Q: The target is a death domain-containing protein from Oncorhynchus: MDSSMYLYDVPPVLMEKFCKIIDSGDDSLGWRGLAARIVPSWTEVRRAERLEAIGKSPTRELIWSWAQQNKTVGDLVKVLEDMAHGRLLVMS

The starting nanobody, numbered sequentially, is: QVQLVESGGGLVQAGGSLRLSCAASGSIFLPLVMGWYRQAPGKQRELVAAINVLGVIEYADSVKGRFTLSRDNAKNTVYLQMNSLKPEDTAVYYCNVEDVEDYWGQGTQVTVSS

Here is the predicted structure of the unmutated complex.
């Protein structure tokens, strides 16, 4: 993977596939786990909840907002690894 | 261009172990799924084990408890530890990476003799 690539440069078809995976995940391994690590406020979480309620991707909203801070694929992978570790530690 | 380099196949006696490796190189952006499929002569290619971007692993029922999939994100590499091998595990094993496109390795032969 090119960990230095900005998230806004990731091919749209790949980003759509990624969002579907996260949107289908359970709580801490889904968009809420992502939100807990990348957004600073409950206002953003509530907006994501409203999008989910109308059948839109909360993950896409979260990632797009985060990408505007010049976040990279490497930044995303670190968050995803942390989500996976947190789930394993909590559940075991 | 993306290259998948598979290694670790070979001939082994029933009850033995093998460790397959697959290293992905080239234009990989964000591997959403990495894993292994296998195909025995005259049969359809079937999933053996796959890990997604969240670390969730799916195994075929026939290999659960015997095979262990692991991943090294820094190396874009996925490993399949195959223990308690059976003649039924004999097949060509293919590495698969889902990124922008669905990439496949050349296949590595695993042969389990009784």
């Amino acid at each position: 993977m090119d960990s230095s690539m900005y998230l806004y440069d990731v091919p749209p078809v790949l980003m759509e596939k990624f969002c579907k995976i996260i949107d289908s995940g359970d709580d801490s391994l889904g968009w809420r786990g992502l939100a807990a690590r990348i957004v600073p406020s409950w206002t953003e979480v509530r907006r994501a909840e409203r999008l989910e309620a109308i059948g839109k991707s909360p993950t896409r909203e979260l990632i797009w907002s985060w990408a505007q801070q010049n976040k990279t694929v490497g930044d995303l992978v670190k968050v995803l690894e942390d989500m996976a570790h947190g789930r394993l530690l909590v559940m075991s | 261009q993306v290259q998948l380099v598979e290694s670790g196949g070979g001939l082994v006696q029933a009850g033995g172990s093998l460790r397959l490796s697959c290293a992905a190189s080239g234009s990989i952006f964000l591997p959403l799924v990495m894993g292994w499929y296998r195909q025995a002569p005259g049969k359809q290619r079937e999933l053996v084990a796959a890990i997604n971007v969240l670390g969730v692993i799916e195994y075929a029922d026939s290999v659960k408890g015997r095979f262990t999939l692991s991943r090294d994100n820094a190396k874009n590499t996925v490993y399949l530890q195959m223990n308690s091998l059976k003649p039924e595990d004999t097949a060509v094993y293919y590495c698969n990476v889902e990124d922008v496109e669905d990439y496949w390795g050349q296949g590595t032969q695993v042969t389990v003799s009784s």

A: All structures and effects described here come from computation, not laboratory measurement.

Q: The binder's Leu54, in CDR2, touches target Ile21, Ile22 and Leu29. What does methionine do in its place?

A: Predicted affinity is essentially unchanged, so the starting design remains the template. Methionine gives up target Ile21 but reaches Leu80 and Met83, apparently an even trade of hydrophobic contacts.

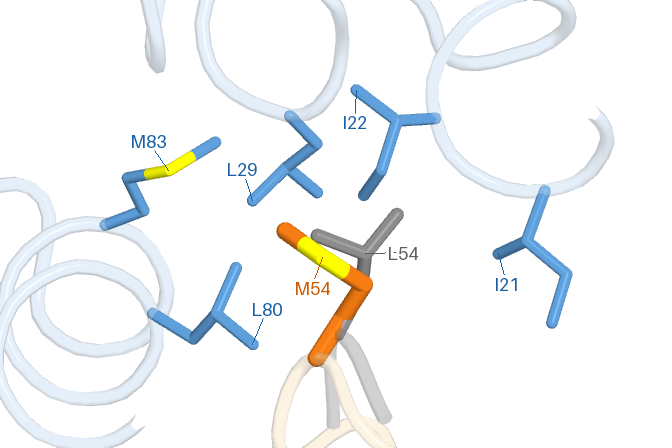
Methionine (orange, new) replaces Leu54 (gray, old) near target Ile21, Ile22, Leu29, Leu80 and Met83 (blue). Each close-up shows one of several predicted models, with close polar atoms joined by dashes; a bond that most other predictions lack is treated as absent in the text.

Q: How about alanine in place of neighboring Val53, which rests against target Phe18 and Ile21?

A: Predicted affinity decreases sharply, and no reliable binding arrangement emerges. A lone methyl group probably covers too little of this hydrophobic surface.

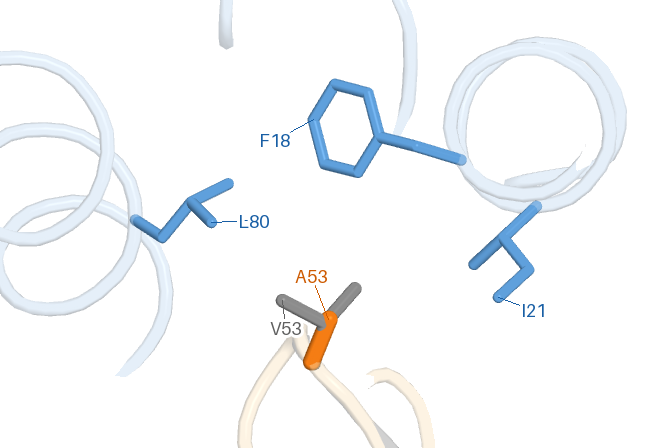
Alanine replaces Val53 near target Phe18, Ile21 and Leu80.

Q: Gly55 in CDR2 makes no consistent target contact. What about lysine there?

A: It is predicted to boost binding, and this design becomes the template. Lysine lies against target Ala84, while binder Val53 gains target Leu80 and Leu54 gains Leu80 and Met83. Better seating of CDR2 seems to outweigh binder Ile28 losing its backbone hydrogen bonds to target Met1 and Asp2.

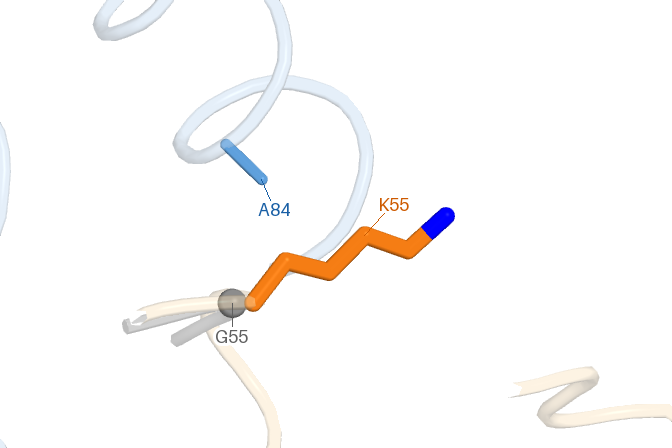
Lysine replaces Gly55 near target Ala84.

Q: In CDR1, Phe29 contacts target Met5, Pro11 and Leu14. What if tryptophan takes its place?

A: Predicted affinity decreases. Tryptophan keeps those partners and adds target Val10, and salt bridges join binder Lys55 and Glu98 to target Glu81 and Lys17, respectively. These gains leave the decline unexplained, though the larger ring may fit awkwardly.

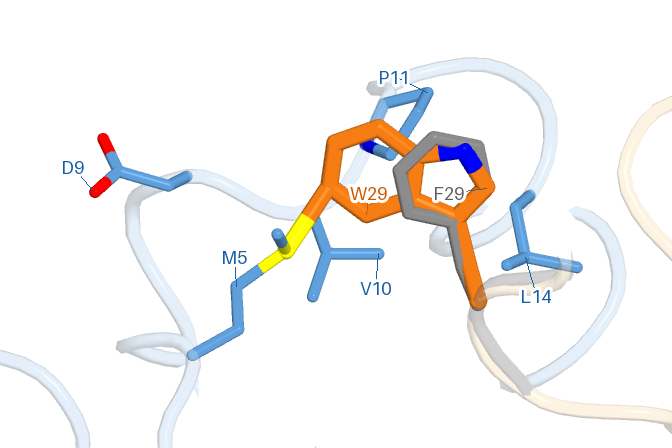
Tryptophan replaces Phe29 near target Met5, Val10, Pro11 and Leu14.

Q: Leu32 in CDR1 touches target Leu14, Lys17, Phe18 and Ile21, while Leu54 now touches Ile22, Leu29, Leu80 and Met83. What about valine in place of Leu32 with tryptophan in place of Leu54?

A: The pair is predicted to diminish binding greatly, leaving no dependable model of the complex. Valine may be too short, tryptophan too bulky, or both.

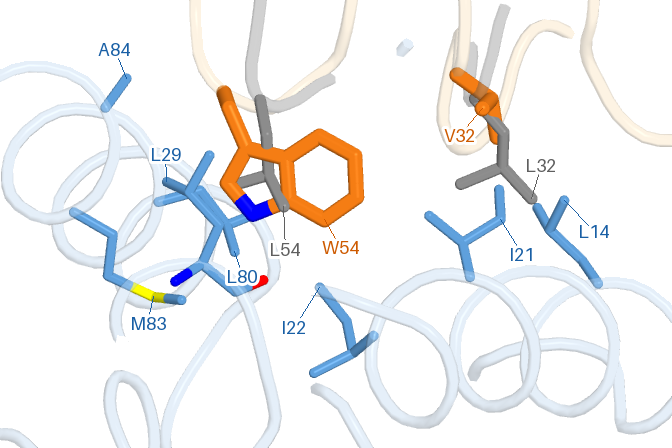
Valine replaces Leu32 and tryptophan replaces Leu54 near target Leu14, Ile21, Ile22 and Leu80.

Q: And leucine in place of Phe29, beside target Met5, Pro11 and Leu14, together with methionine in place of Leu32, beside Leu14, Lys17, Phe18 and Ile21?

A: Predicted affinity decreases. Both positions keep their partners, so the contacts offer no explanation, and neither substitution can be singled out.

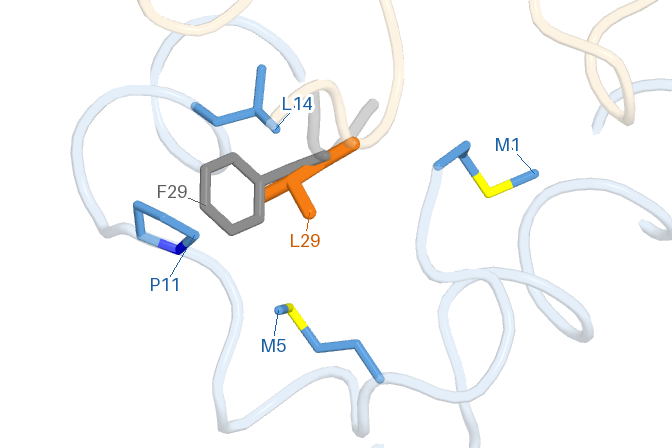
Leucine replaces Phe29 near target Met1, Met5, Pro11 and Leu14.

Q: What does isoleucine alone do in place of Leu32, at that same patch?

A: Predicted affinity holds about steady, and the template stays. Isoleucine keeps the same partners, suggesting that a hydrophobic side chain of equal size suffices. Binder Val53 picks up target Phe18, and the Lys55 and Glu98 salt bridges reappear, without evident benefit.

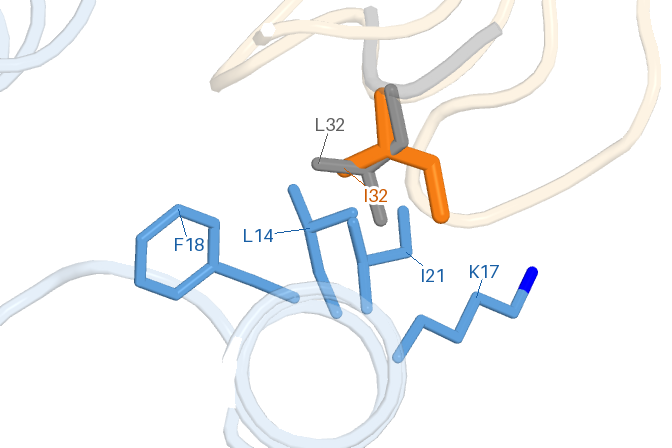
Isoleucine replaces Leu32 near target Leu14, Lys17, Phe18 and Ile21.

Q: The template's Lys55 leans on target Ala84. What about valine in its place?

A: This is predicted to diminish binding. Valine touches target Glu81 and Ala84, and CDR1 gains contacts, but binder Val53 and Leu54 lose target Leu80, and Leu54 also loses Met83. Lysine's length and charge may position the loop better beside the acidic Glu81.

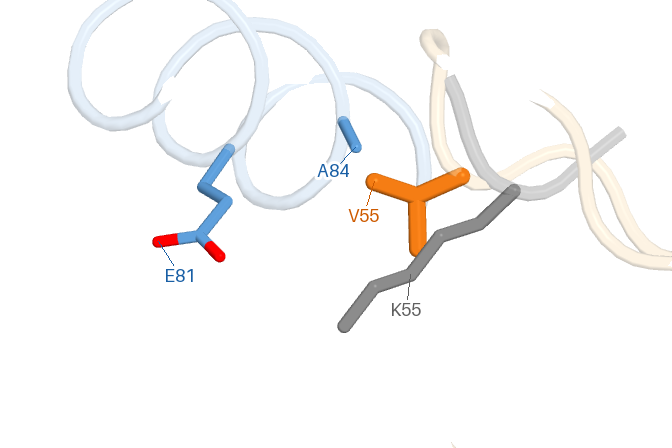
Valine replaces Lys55 near target Glu81 and Ala84.

Q: Leu30 in CDR1 only grazes target Leu14, Phe18, Val73, Leu76 and Val77. What happens with valine there?

A: Predicted affinity decreases steeply. Valine touches target Met1 instead, binder Phe29 shifts toward target Val10 and Val73, and both Phe29 and binder Val100 lose target Pro11. Despite its light contacts, leucine may set the loop's position by reaching into this hydrophobic hollow.

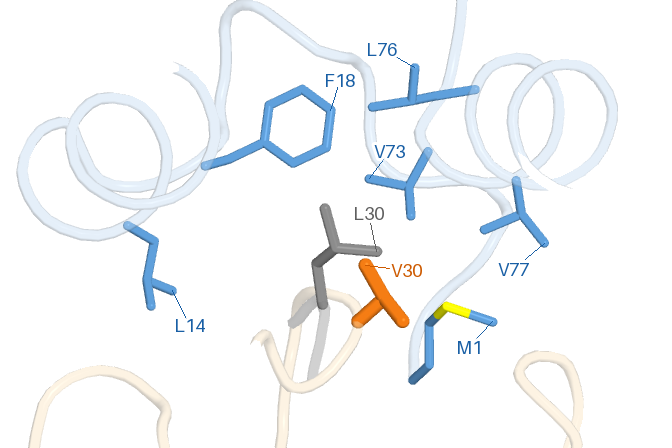
Valine replaces Leu30 near target Met1, Leu14, Phe18, Val73, Leu76 and Val77.

Q: What about methionine in place of Phe29, against target Met5, Pro11 and Leu14?

A: Predicted affinity increases, making this the template. Methionine keeps those partners, and its backbone and binder Ile28's both hydrogen-bond to the backbone of target Asp2. Binder Leu30 gains target Val73 and Pro31 gains Met1, though Val100 loses Leu14. The flexible, unbranched side chain plausibly lets CDR1 settle closer.

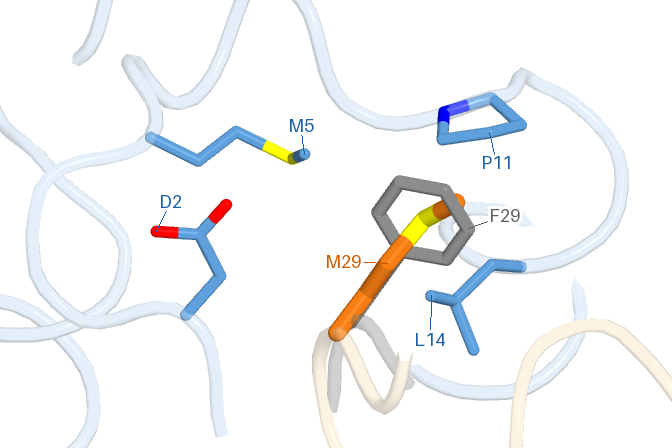
Methionine replaces Phe29 near target Asp2, Met5, Pro11 and Leu14.

Q: Pro31 in CDR1 now touches target Met1. How does isoleucine fare in its place?

A: It is predicted to diminish binding. Isoleucine finds no lasting partner, and despite gains elsewhere, binder Met29 loses its bond to target Asp2, Leu30 loses Val73 and Val53 loses Leu80. Proline's rigid ring probably helps shape the loop.

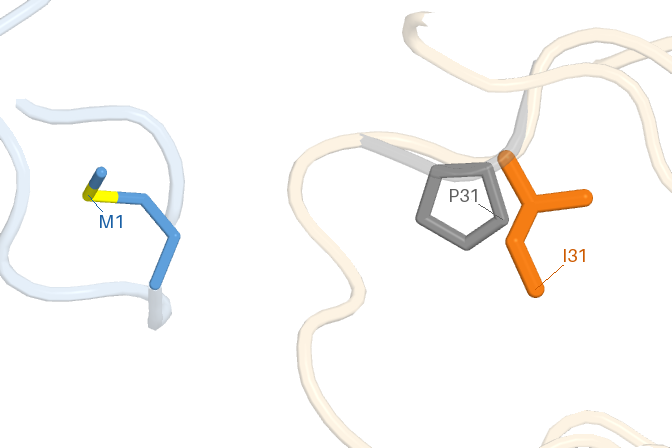
Isoleucine replaces Pro31 near target Met1.

Q: What about arginine in place of Leu32, amid target Leu14, Lys17, Phe18 and Ile21?

A: Predicted affinity decreases drastically, and the binder cannot be placed with confidence. A positive charge likely clashes with both the hydrophobic patch and target Lys17.

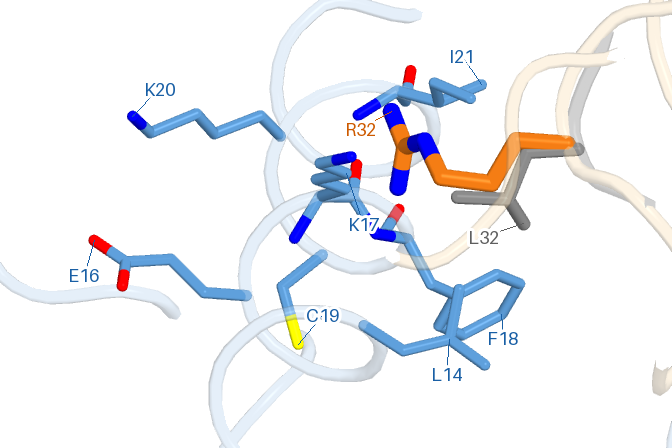
Arginine replaces Leu32, overlaid on the template's pose, near target Leu14, Lys17, Phe18 and Ile21.

Q: Glu98 in CDR3 just brushes target Lys17. What does methionine do there?

A: It is predicted to diminish binding strongly. Methionine lies against that lysine, and binder Asn76 gains contact with target Met1, but the negative charge is gone. Attraction to the lysine probably matters even without close contact.

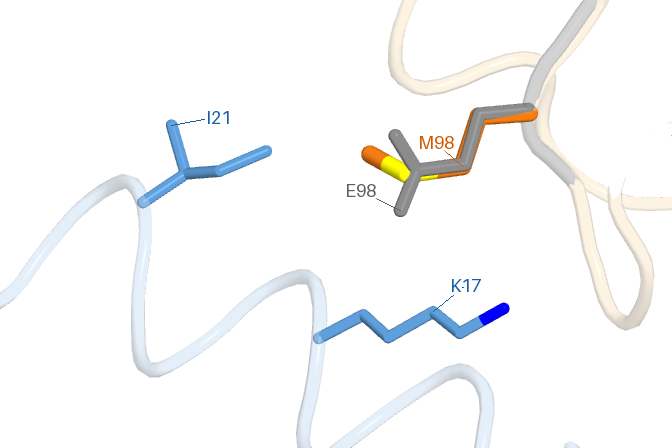
Methionine replaces Glu98 near target Lys17 and Ile21.

Q: And alanine in place of Leu30, which now touches target Val73?

A: A large decrease in predicted affinity follows, with no trustworthy pose. Like valine, alanine is presumably too short for the hollow.

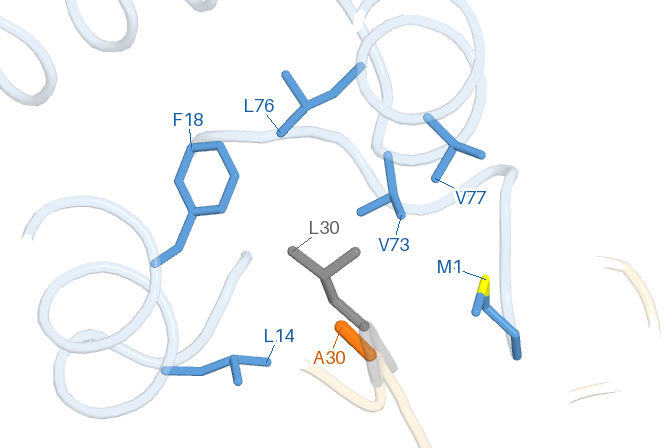
Alanine replaces Leu30 near target Leu14, Phe18, Val73, Leu76 and Val77.

Q: Met29 bonds to target Asp2 and touches Met5, Pro11 and Leu14, while Pro31 touches Met1. What about lysine in place of Met29 plus histidine in place of Pro31?

A: Together they are predicted to diminish binding severely, and the modelled placement becomes unreliable. Either a charge among hydrophobic residues or the loss of proline's rigidity could be responsible.

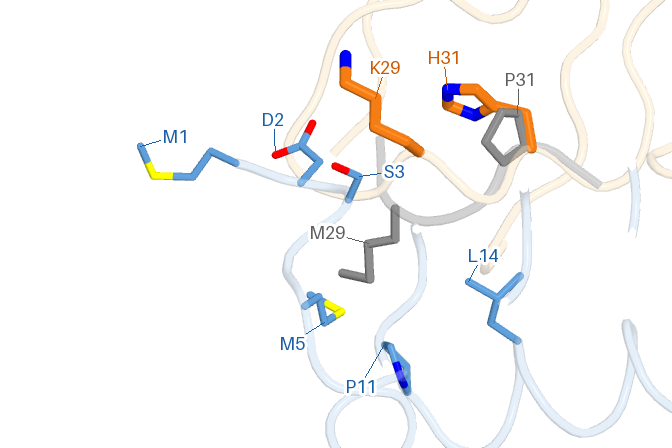
Lysine replaces Met29 and histidine replaces Pro31 near target Met1, Asp2, Met5, Pro11 and Leu14.

Q: How about glutamine in place of Leu30, next to target Val73?

A: Predicted affinity decreases greatly, with no convincing complex. Glutamine has the length, but its polar amide probably suits the hydrophobic surroundings poorly.

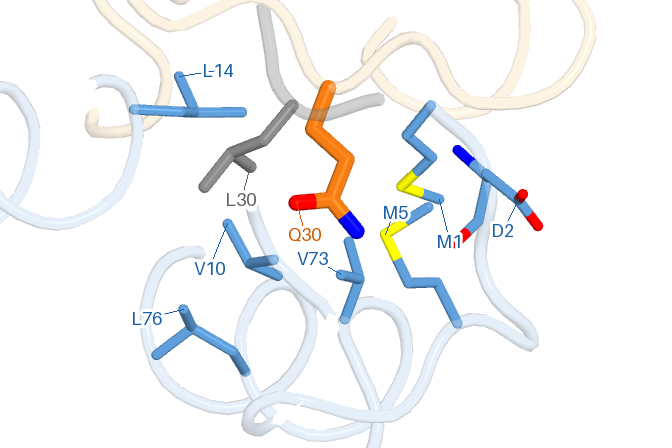
Glutamine replaces Leu30, overlaid on the template's pose, near target Leu14, Val73 and Leu76.

Q: Leu54 contacts target Ile22, Leu29, Leu80 and Met83, while Asp102 in CDR3 has no regular partner. What about valine in place of Leu54 with asparagine in place of Asp102?

A: The combination is predicted to boost binding and becomes the template. Valine keeps only target Leu29 and Leu80, and asparagine still has no partner, but binder Val53 gains target Phe18 and Lys55 forms a salt bridge with Glu81. A smaller side chain may reseat CDR2, or removing a charge may help; the effects cannot be separated.

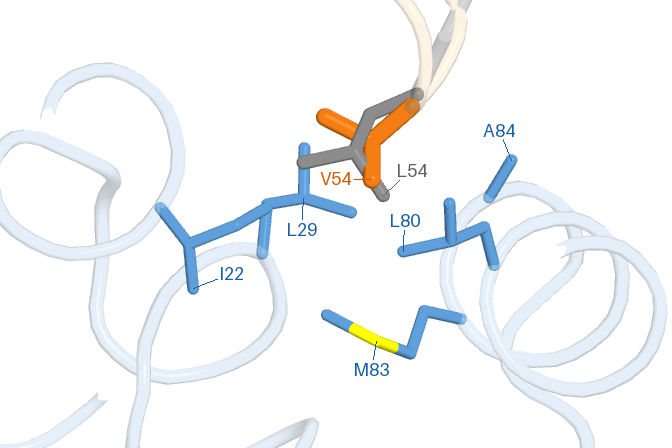
Valine replaces Leu54 near target Ile22, Leu29, Leu80 and Met83.

Q: What about arginine in place of Leu30, beside target Val73, with tryptophan in place of Leu32, beside Leu14, Lys17, Phe18 and Ile21?

A: Predicted affinity decreases sharply, and no credible pose remains. Buried charge, excess bulk or both could account for it.

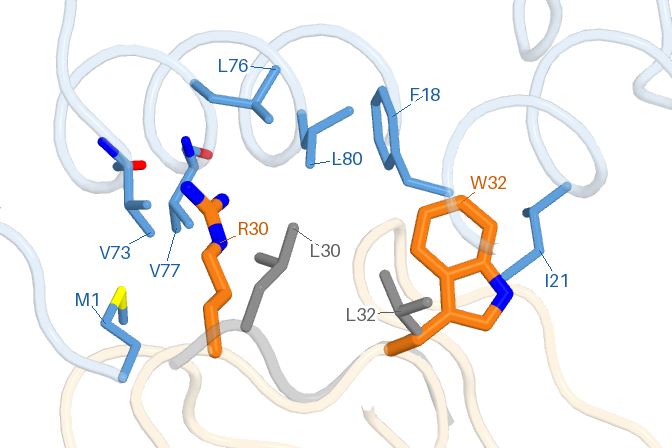
Arginine replaces Leu30 and tryptophan replaces Leu32, overlaid on the template's pose, near target Phe18, Ile21 and Val73.

Q: Which design is best overall?

A: The one carrying Met29, Val54, Lys55 and Asn102. Its predicted affinity is far above the starting design's, though its modelled interface is only moderately certain.

Its sequence is: QVQLVESGGGLVQAGGSLRLSCAASGSIMLPLVMGWYRQAPGKQRELVAAINVVKVIEYADSVKGRFTLSRDNAKNTVYLQMNSLKPEDTAVYYCNVEDVENYWGQGTQVTVSS

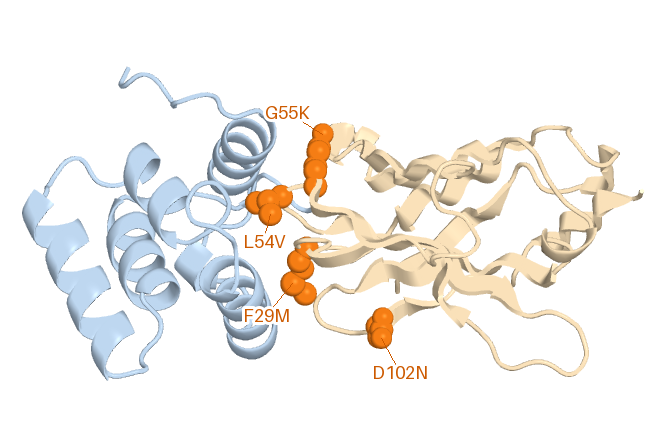
The final complex shows the target in pale blue, the binder in pale orange and the substituted side chains as orange spheres.

Q: What does this target want from a binder?

A: The predictions favor medium-sized hydrophobic side chains against its helices. In CDR1, that means Met29 on target Met5, Pro11 and Leu14, Leu30 reaching Val73, and leucine or isoleucine at 32 against Leu14, Lys17, Phe18 and Ile21, with Pro31 probably shaping the loop. In CDR2, Val53 covers target Phe18 and Leu80, while position 54 accepts leucine, methionine or, alongside Asn102, valine.

Around this core, they favor complementary charges: binder Lys55 by target Glu81, and binder Glu98 by target Lys17. Hydrogen bonds from the CDR1 backbone to target Asp2, the CDR3 backbone to Lys17, and framework Asn73 and Asn76 to Glu81 and Met1 complete the modelled interface.

The predictions disfavor shortening binder positions 30 or 53, putting polar or charged groups into the hydrophobic core, using tryptophan at 29, and replacing Pro31 or Glu98. Extra contacts alone do not ensure higher predicted affinity.